Mutational analysis of a minibinder against an intracellular protease

The target is an intracellular protease from Pseudomonadota, possibly a single domain of it.

Target sequence: MKHVLILSTNGFEQSELMDPKANLENAGIKTTVASLEDGEIKGWDGGDWGKSVAVDITVGDVKVDDYDALLLPGGQINPDLLRVNDDAVQIVRDFAKADKPIAAICHAPWLLIEAGLVEGKTLTSYHSISTDMKNAGANFVDQEVARDGNLITSRNPDDIPAFSQALIDMVEGSAAKAA

Starting binder sequence: GKKRRRLRIMGNFRKKNGKVKLKFRIRIVEVDDDDDDDDDDDDGKSLEEQLEEYVERSKEKLKRFVEENKKLDFEEANKEMLKQIKEEMKKALV

The predicted pose of the binder on its target:
């Protein structure tokens, strides 16, 4: 059974964590929510705080070998808090070093910038950080999904079904496994 | 080894402009027939049965979503949900 780590803290865009999580689980993929502290993290919904999600593991206890891929939900607050946390950014680097899929939506590509993964890659993001992506060296595109190697990026909640499909395809090896 | 088909349905529910905004994507995927595990009730279900089960789960999810967001209209959102799922299934069958 494939297993995806979801790295998030408070202020995640509610649907960008909860809906990809449900989409993965409907596809038979296990999910684990990692955060900076145990307990719960609270989402952001329509300009105010929303629903909470339980934290399954703290960042200090994450071992990349336990997971097949990394999912980075957006929201503005969530990745803004994570990008200044050394342990969180190191998790992103560790998944990249392991050649495992990393999917980042909305503002979450800020974490790809901090991890040094953006230069020369074809990526998308939430529109308001497109200049950040370009300055970090991305070949920025305005697309529902951008896939470059093991990196999957998307823009906003409208992209969630395609974003989820791309991550599931990459995690499952997308019918491309040789017999 | 026979292959069987499963629906893979990815959804998104959110509040926008006082309404529920919905988006779905459906894929038909082939899986290997698993003779070693007959306890999985998803085995042998038709695509139509799988779709009906998803629609029922989604209707319950939508009902809870609307209850938590009192300005939203369940009947309008449910009608749109069913329309989109039907359209996505039609595309997936082509």
């Amino acid at each position: 059974m494939k297993h995806v780590l979801i790295l998030s803290t408070n202020g995640f865009e509610q649907s960008e964590l909860m809906d990809p999580k449900a989409n993965l689980e409907n596809a038979g993929i296990k999910t684990t929510v990692a955060s900076l502290e145990d307990g719960e993290i609270k989402g952001w919904d329509g300009g105010d705080w929303g629903k909470s999600v339980a934290v399954d593991i703290t960042v200090g206890d994450v071992k990349v070998d336990d997971y097949d891929a990394l999912l980075l939900p957006g929201g503005q607050i969530n990745p803004d808090l994570l990008r200044v946390n050394d342990d969180a950014v190191q998790i992103v680097r560790d998944f990249a070093k392991a050649d495992k899929p990393i999917a980042a939506i909305c503002h979450a590509p800020w974490l790809l910038i901090e991890a040094g993964l953006v230069e020369g890659k074809t990526l998308t993001s939430y529109h308001s950080i497109s200049t950040d992506m370009k300055n970090a060296g991305a070949n920025f595109v305005d697309q529902e999904v951008a896939r470059d190697g093991n990196l999957i990026t998307s823009r906003n909640p409208d992209d969630i079904p395609a974003f989820s499909q791309a991550l599931i395809d990459m995690v499952e090896g997308s019918a491309a496994k040789a017999a | 080894g026979k292959k069987r088909r499963r629906l893979r349905i990815m959804g998104n529910f959110r509040k926008k402009n006082g309404k529920v905004k919905l988006k779905f994507r459906i894929r038909i995927v082939e899986v290997d027939d698993d003779d070693d595990d007959d306890d999985d009730d998803d085995d042998g279900k038709s695509l139509e049965e799988q779709l009906e089960e998803y629609v029922e789960r989604s209707k319950e999810k939508l009902k809870r979503f609307v209850e938590e967001n009192k300005k939203l209209d369940f009947e309008e959102a449910n009608k749109e949900m069913l329309k989109q799922i039907k359209e996505e299934m039609k595309k997936a069958l082509v």

Every structure and outcome described here is a computational prediction, not a laboratory measurement.

(1) With M10F, the binder is predicted to bind more loosely than the starting design, which is the current lead. M10, on the binder's first strand, rests against target N23, P161, S164, Q165 and I168, and phenylalanine reaches the same patch. Nearby, however, the backbone hydrogen bonds from binder G11 to target N23 and from binder F13 to target D19 disappear. In this setting, the ring seems to fit at the expense of the adjoining strand, and it is not kept.

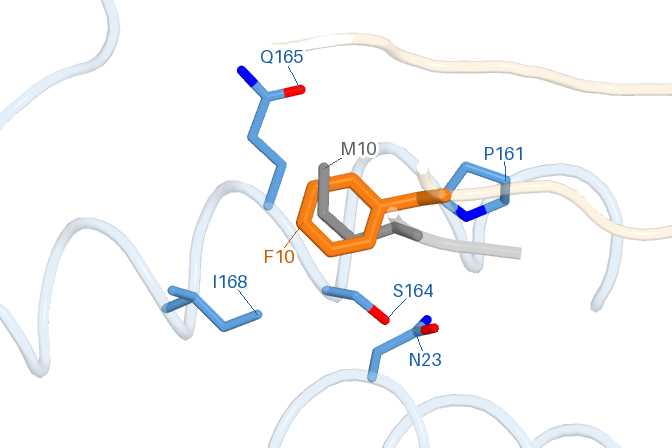
M10F is shown with the old side chain in gray, the new one in orange, and target N23, P161, S164, Q165 and I168 in blue. The close-ups each come from a single predicted structure, whose polar contacts are dashed; the text goes by what most predictions agree on, which may be fewer bonds.

(2) If K71G is applied to the current lead, binding is expected to fall sharply. Binder K71 lies in a loop and has no lasting contact with the target, yet the variant cannot be placed reliably. The contacts do not explain this result, although glycine may loosen the binder's fold.

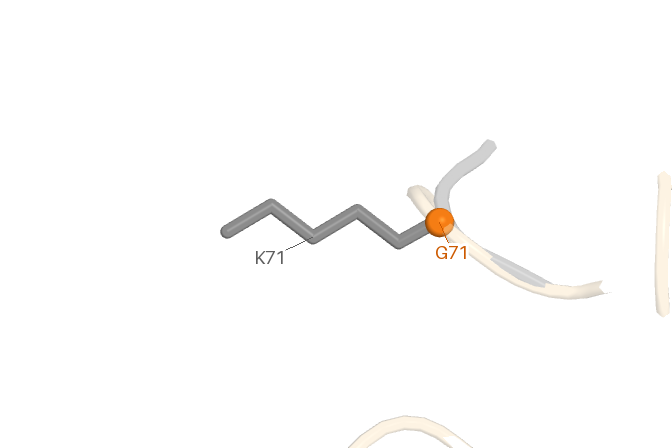
K71G is shown with the variant superposed on the earlier pose and no target residue near enough to draw.

(3) For the binder carrying R8H+M10Q+R14M, predicted association is strongly disfavored relative to the current lead. On the first strand, binder R8 and R14 form salt bridges with target E172 and D158, respectively, while M10 covers the patch around target P161 and I168. The variant has no dependable binding geometry. Both the loss of positive charge and a polar amide on a partly nonpolar surface could contribute, but the trial does not separate them.

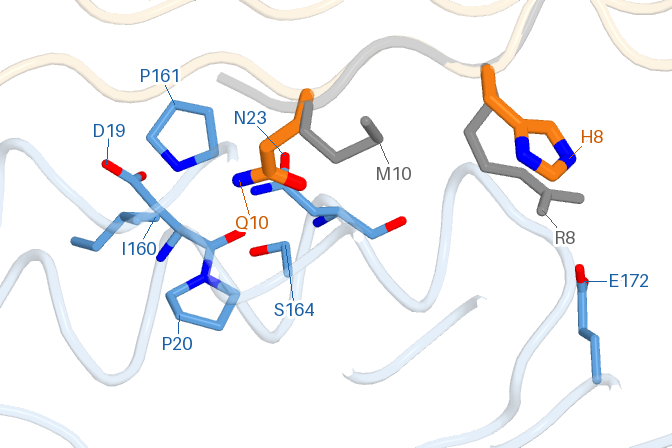
M10Q and R8H are overlaid on the earlier pose, beside target residues including N23, P161, S164 and E172.

(4) With I9M, predicted binding deteriorates relative to the current lead. Binder I9, on the first strand, only grazes target N23 and N26, and methionine makes no persistent contact. The binder shifts, losing the hydrogen bonds from its G11 to target N23 and its N12 to target D19, while N12 gains one to the backbone of target P157. Position 9 may therefore act indirectly, through the seating of the strand.

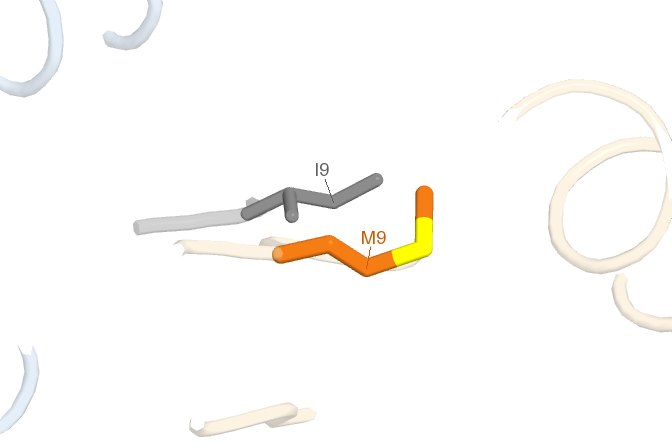
I9M is shown with no target residue within drawing distance.

(5) The R8W+R25T+R57H variant is modelled as a much looser binder than the current lead. Binder R8 pairs with target E172, and R25, on the second strand, pairs with target E144 while lying across P161, A162 and Q165. R57, on the binder's first helix, merely brushes target N26. No trustworthy placement emerges after the mutations. Removing arginines that face acidic residues is a plausible cause, though no single mutation can be blamed.

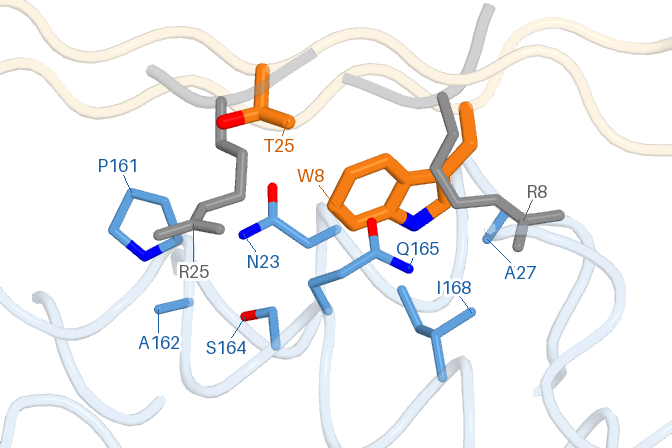
R8W and R25T appear with target N23, A27, P161, A162, S164, Q165 and I168.

(6) If K15N+K21F is introduced, computed binding goes down from that of the current lead. Binder K15, on the first strand, has only a glancing contact with target D45, which asparagine does not sustain. On the second strand, binder K21 forms a salt bridge with target D158, whereas the uncharged phenylalanine hardly reaches it. The binder also moves and loses hydrogen bonds to target N23 and D19. The missing charge pair may matter most, but it is not tested alone.

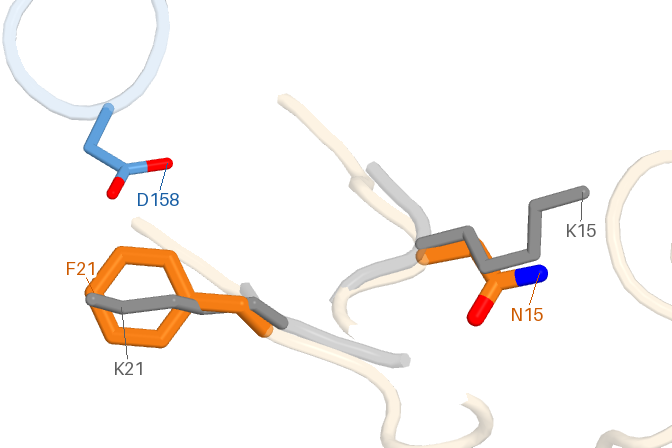
K21F and K15N are shown with target D158, the old binder being superposed on the new pose.

(7) For the binder carrying M10L, association is predicted to be far less favorable than for the current lead. Methionine spans the target patch from N23 to I168, but with leucine the complex has no well-defined arrangement. Since both are nonpolar, hydrophobicity alone appears insufficient. The shorter, branched leucine may fail to cover a surface that methionine and phenylalanine both reach.

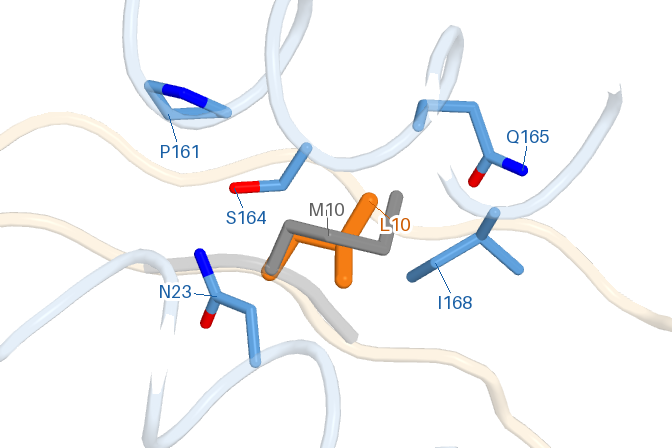
M10L is shown among target N23, P161, S164, Q165 and I168.

(8) With G11T+F24V+R27L, modelled binding deteriorates greatly against the current lead. Binder G11 makes a backbone hydrogen bond to target N23. On the second strand, binder F24 skims target P161, and binder R27 lies against target Q165 and pairs with D169. The variant's position on the target is uncertain. Branching close to the backbone at position 11, a smaller side chain at 24 and lost charge at 27 are all possible causes.

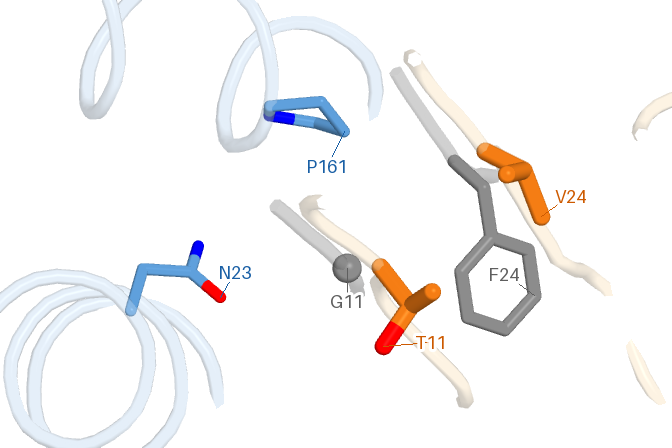
G11T and F24V are shown with target N23 and P161.

(9) The R6A+K23F+R27I variant is expected to bind far more loosely than the current lead. Binder R6, on the first strand, has no stable partner. K23, on the second, forms a salt bridge with target E144 and a hydrogen bond to the backbone of D158, while binder R27 pairs with target D169. The new side chains can supply none of these polar interactions, and no reliable complex results. This suggests that the acidic side of the site suits basic residues.

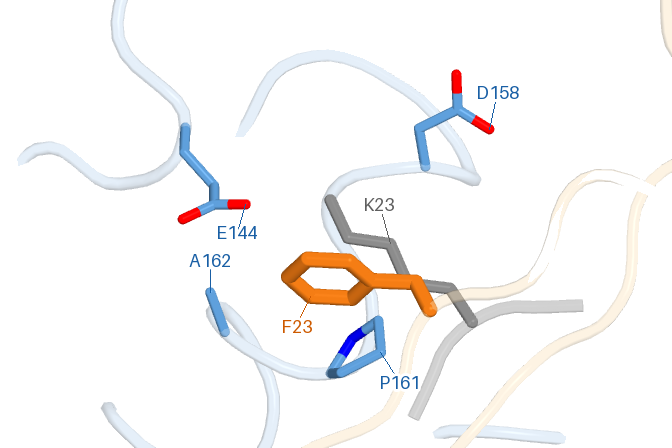
K23F appears beside target E144, D158, P161 and A162.

(10) If I9L is applied to the current lead, binding is predicted to decline. Of isoleucine's faint contacts with target N23 and N26, leucine retains only that with N23. Farther away, binder K23 loses its hydrogen bond to the backbone of target D158, and binder K61 loses its salt bridge with target D19. As in trial 4, the effect seems indirect.

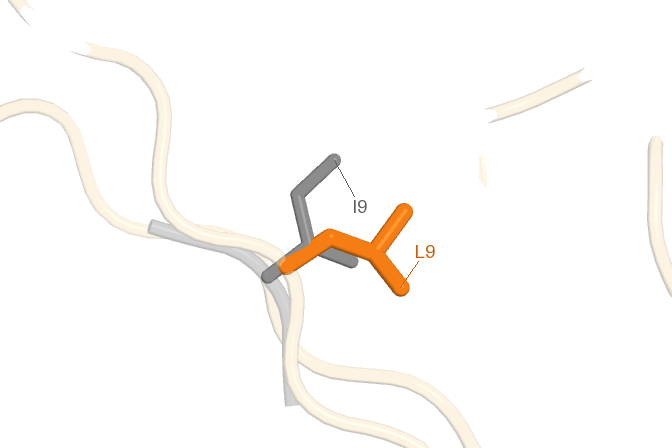
I9L is shown without target residues, as none lies close enough.

(11) For the binder carrying M10F+E53D+E68D, computed association is disfavored relative to the current lead, which remains the starting design. Binder F10 covers the same patch as methionine, and the backbone hydrogen bond from G11 to target N23 is again lost. On the binder's first helix, position 53 has no regular partner before or after, while shortening E68 to aspartate removes its salt bridge with target K51. Because M10F alone is already unfavorable, the cost of the helix mutations, if any, is unclear.

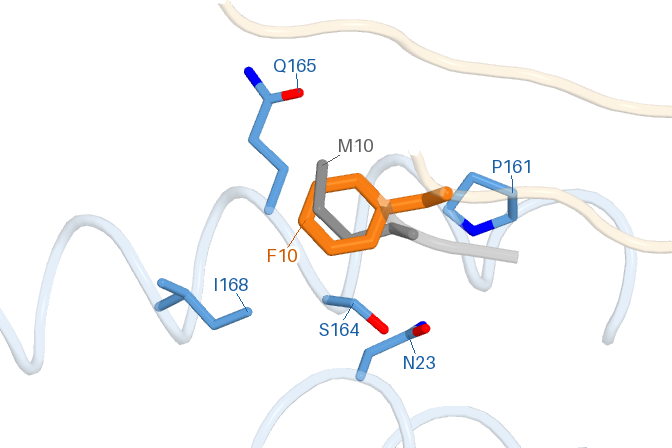
M10F is drawn against target N23, P161, S164, Q165 and I168.

(12) With M10F+G11F+R57F, predicted binding improves on the current lead. Binder F10 occupies the methionine's patch, and F11 adds packing against target D19, A22 and N23 while preserving the backbone hydrogen bond to N23. Binder F57 gives up the arginine's light touch on target N26, and binder K61 loses its salt bridge with target D19. The ring at position 11 plausibly covers helix surface that glycine leaves bare, although its contribution is not isolated. All three mutations are carried forward.

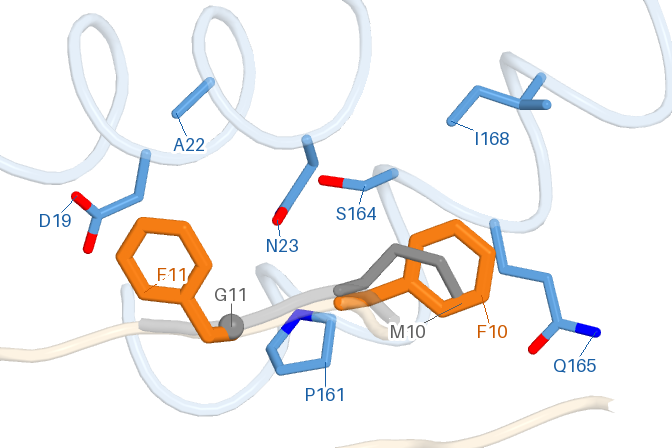
M10F and G11F are shown with target residues including D19, A22, N23, P161 and I168.

(13) The Y54N variant is predicted to bind more tightly than the current lead. Y54, on the binder's first helix, makes no consistent contact, whereas asparagine forms a hydrogen bond to target N26. Binder R6 now pairs with target E172, binder R8 bonds to the backbone of target A27, and binder F57 settles on target A22, although F11 no longer packs against target N23. The smaller amide may both supply a polar partner and let the helix seat better. Y54N is retained.

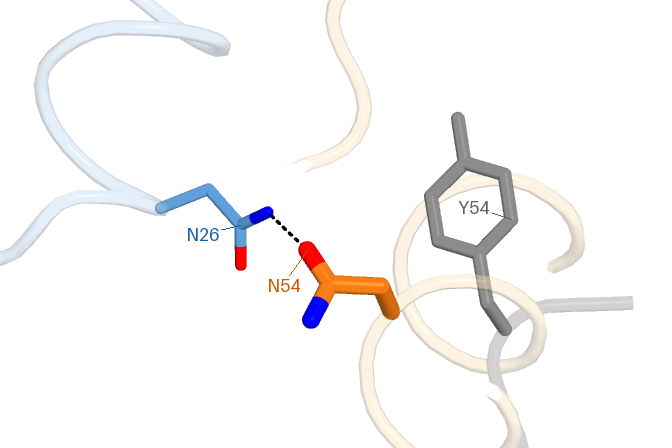
Y54N is shown beside target N26.

(14) If I9M+F10L+F11G is applied to the current lead, binding is expected to drop steeply. Binder I9 is marginal to the interface, but F10 covers the patch around target P161, and F11 lies on target D19 and A22. With both rings gone, the binder cannot be positioned with confidence. The result echoes that of leucine in trial 7, though the other mutations may share responsibility.

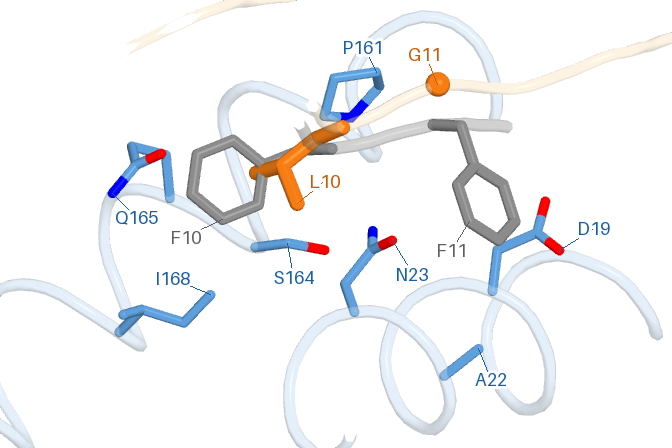
F10L and F11G appear with target residues including D19, A22, N23, P161 and I168.

(15) For the binder carrying F10M+F11G, modelled association is strongly disfavored relative to the current lead. Methionine still reaches the patch held by binder F10, and glycine keeps the backbone hydrogen bond to target N23, but the ring's packing on target D19 and A22 vanishes. Binder N12 also loses its contacts with target S15 and P157, and the restored salt bridge from binder K61 to target D19 does not compensate. The phenylalanines thus appear valuable as a pair, and both stay.

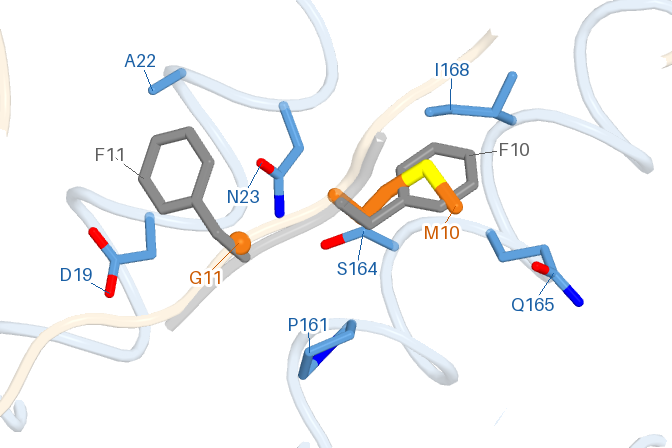
F10M and F11G are drawn with target residues including D19, A22, N23, P161 and Q165.

(16) With I9M+E68D, predicted binding improves relative to the current lead. Binder M9, like isoleucine, only grazes target N23 and N26. Binder E68 now merely rests against target K51, and aspartate adds a salt bridge to that contact, while binder R8 loses its hydrogen bond to the backbone of target A27. The new charge pair may explain the gain, but neither mutation is isolated here. Each appeared in an unfavorable variant earlier (trials 4 and 11), so their value probably depends on the surrounding sequence. Both are kept.

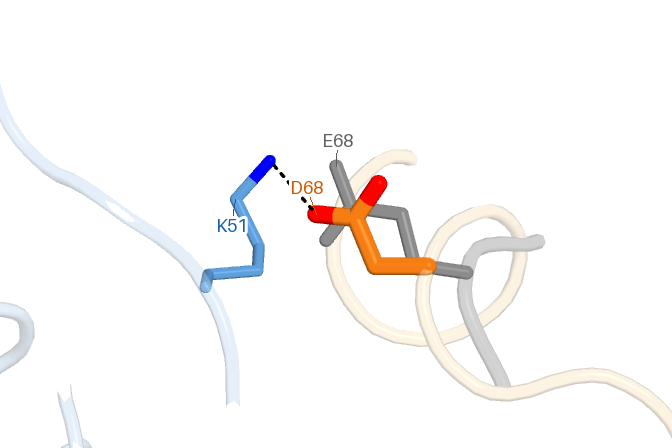
E68D is shown beside target K51.

The best design overall carries I9M+M10F+G11F+Y54N+R57F+E68D. Its interface is modelled with confidence, and it is predicted to bind far better than the starting design.

Final binder sequence: GKKRRRLRMFFNFRKKNGKVKLKFRIRIVEVDDDDDDDDDDDDGKSLEEQLEENVEFSKEKLKRFVEDNKKLDFEEANKEMLKQIKEEMKKALV

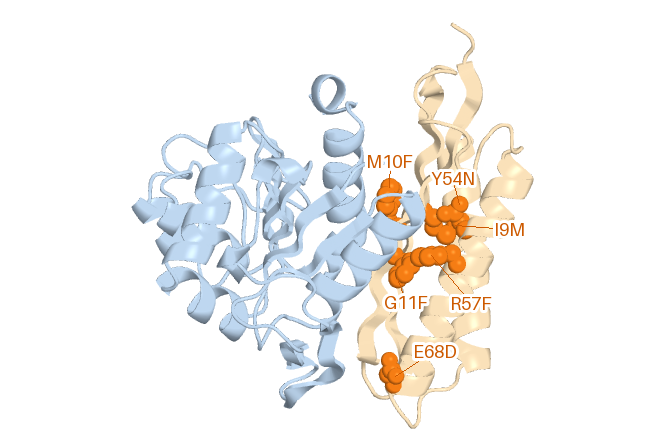
The final complex is shown with the target in pale blue, the binder in pale orange and the side chains that differ from the start as orange spheres.

Against this target, the predictions favor an aromatic center on the binder's first strand, with F10 over target N23, P161, S164, Q165 and I168, and F11 over target D19 and A22. Hydrogen bonds accompany it, from binder F11 to target N23, binder N12 to target S15 and D19, and binder F13 to target D19. Around this center they favor basic side chains: binder R6 and R8 facing target E172, binder R14, K21 and K23 facing target D158, and binder R25 facing target E144. On the binder's helix, the favored design places a small amide at 54 for target N26, a ring at 57 against target A22 and N26, and an acid at 68 for target K51.

The predictions argue against leucine at binder position 10, phenylalanine there while position 11 remains glycine, glycine at loop position 71, and combinations that strip basic residues from the strands.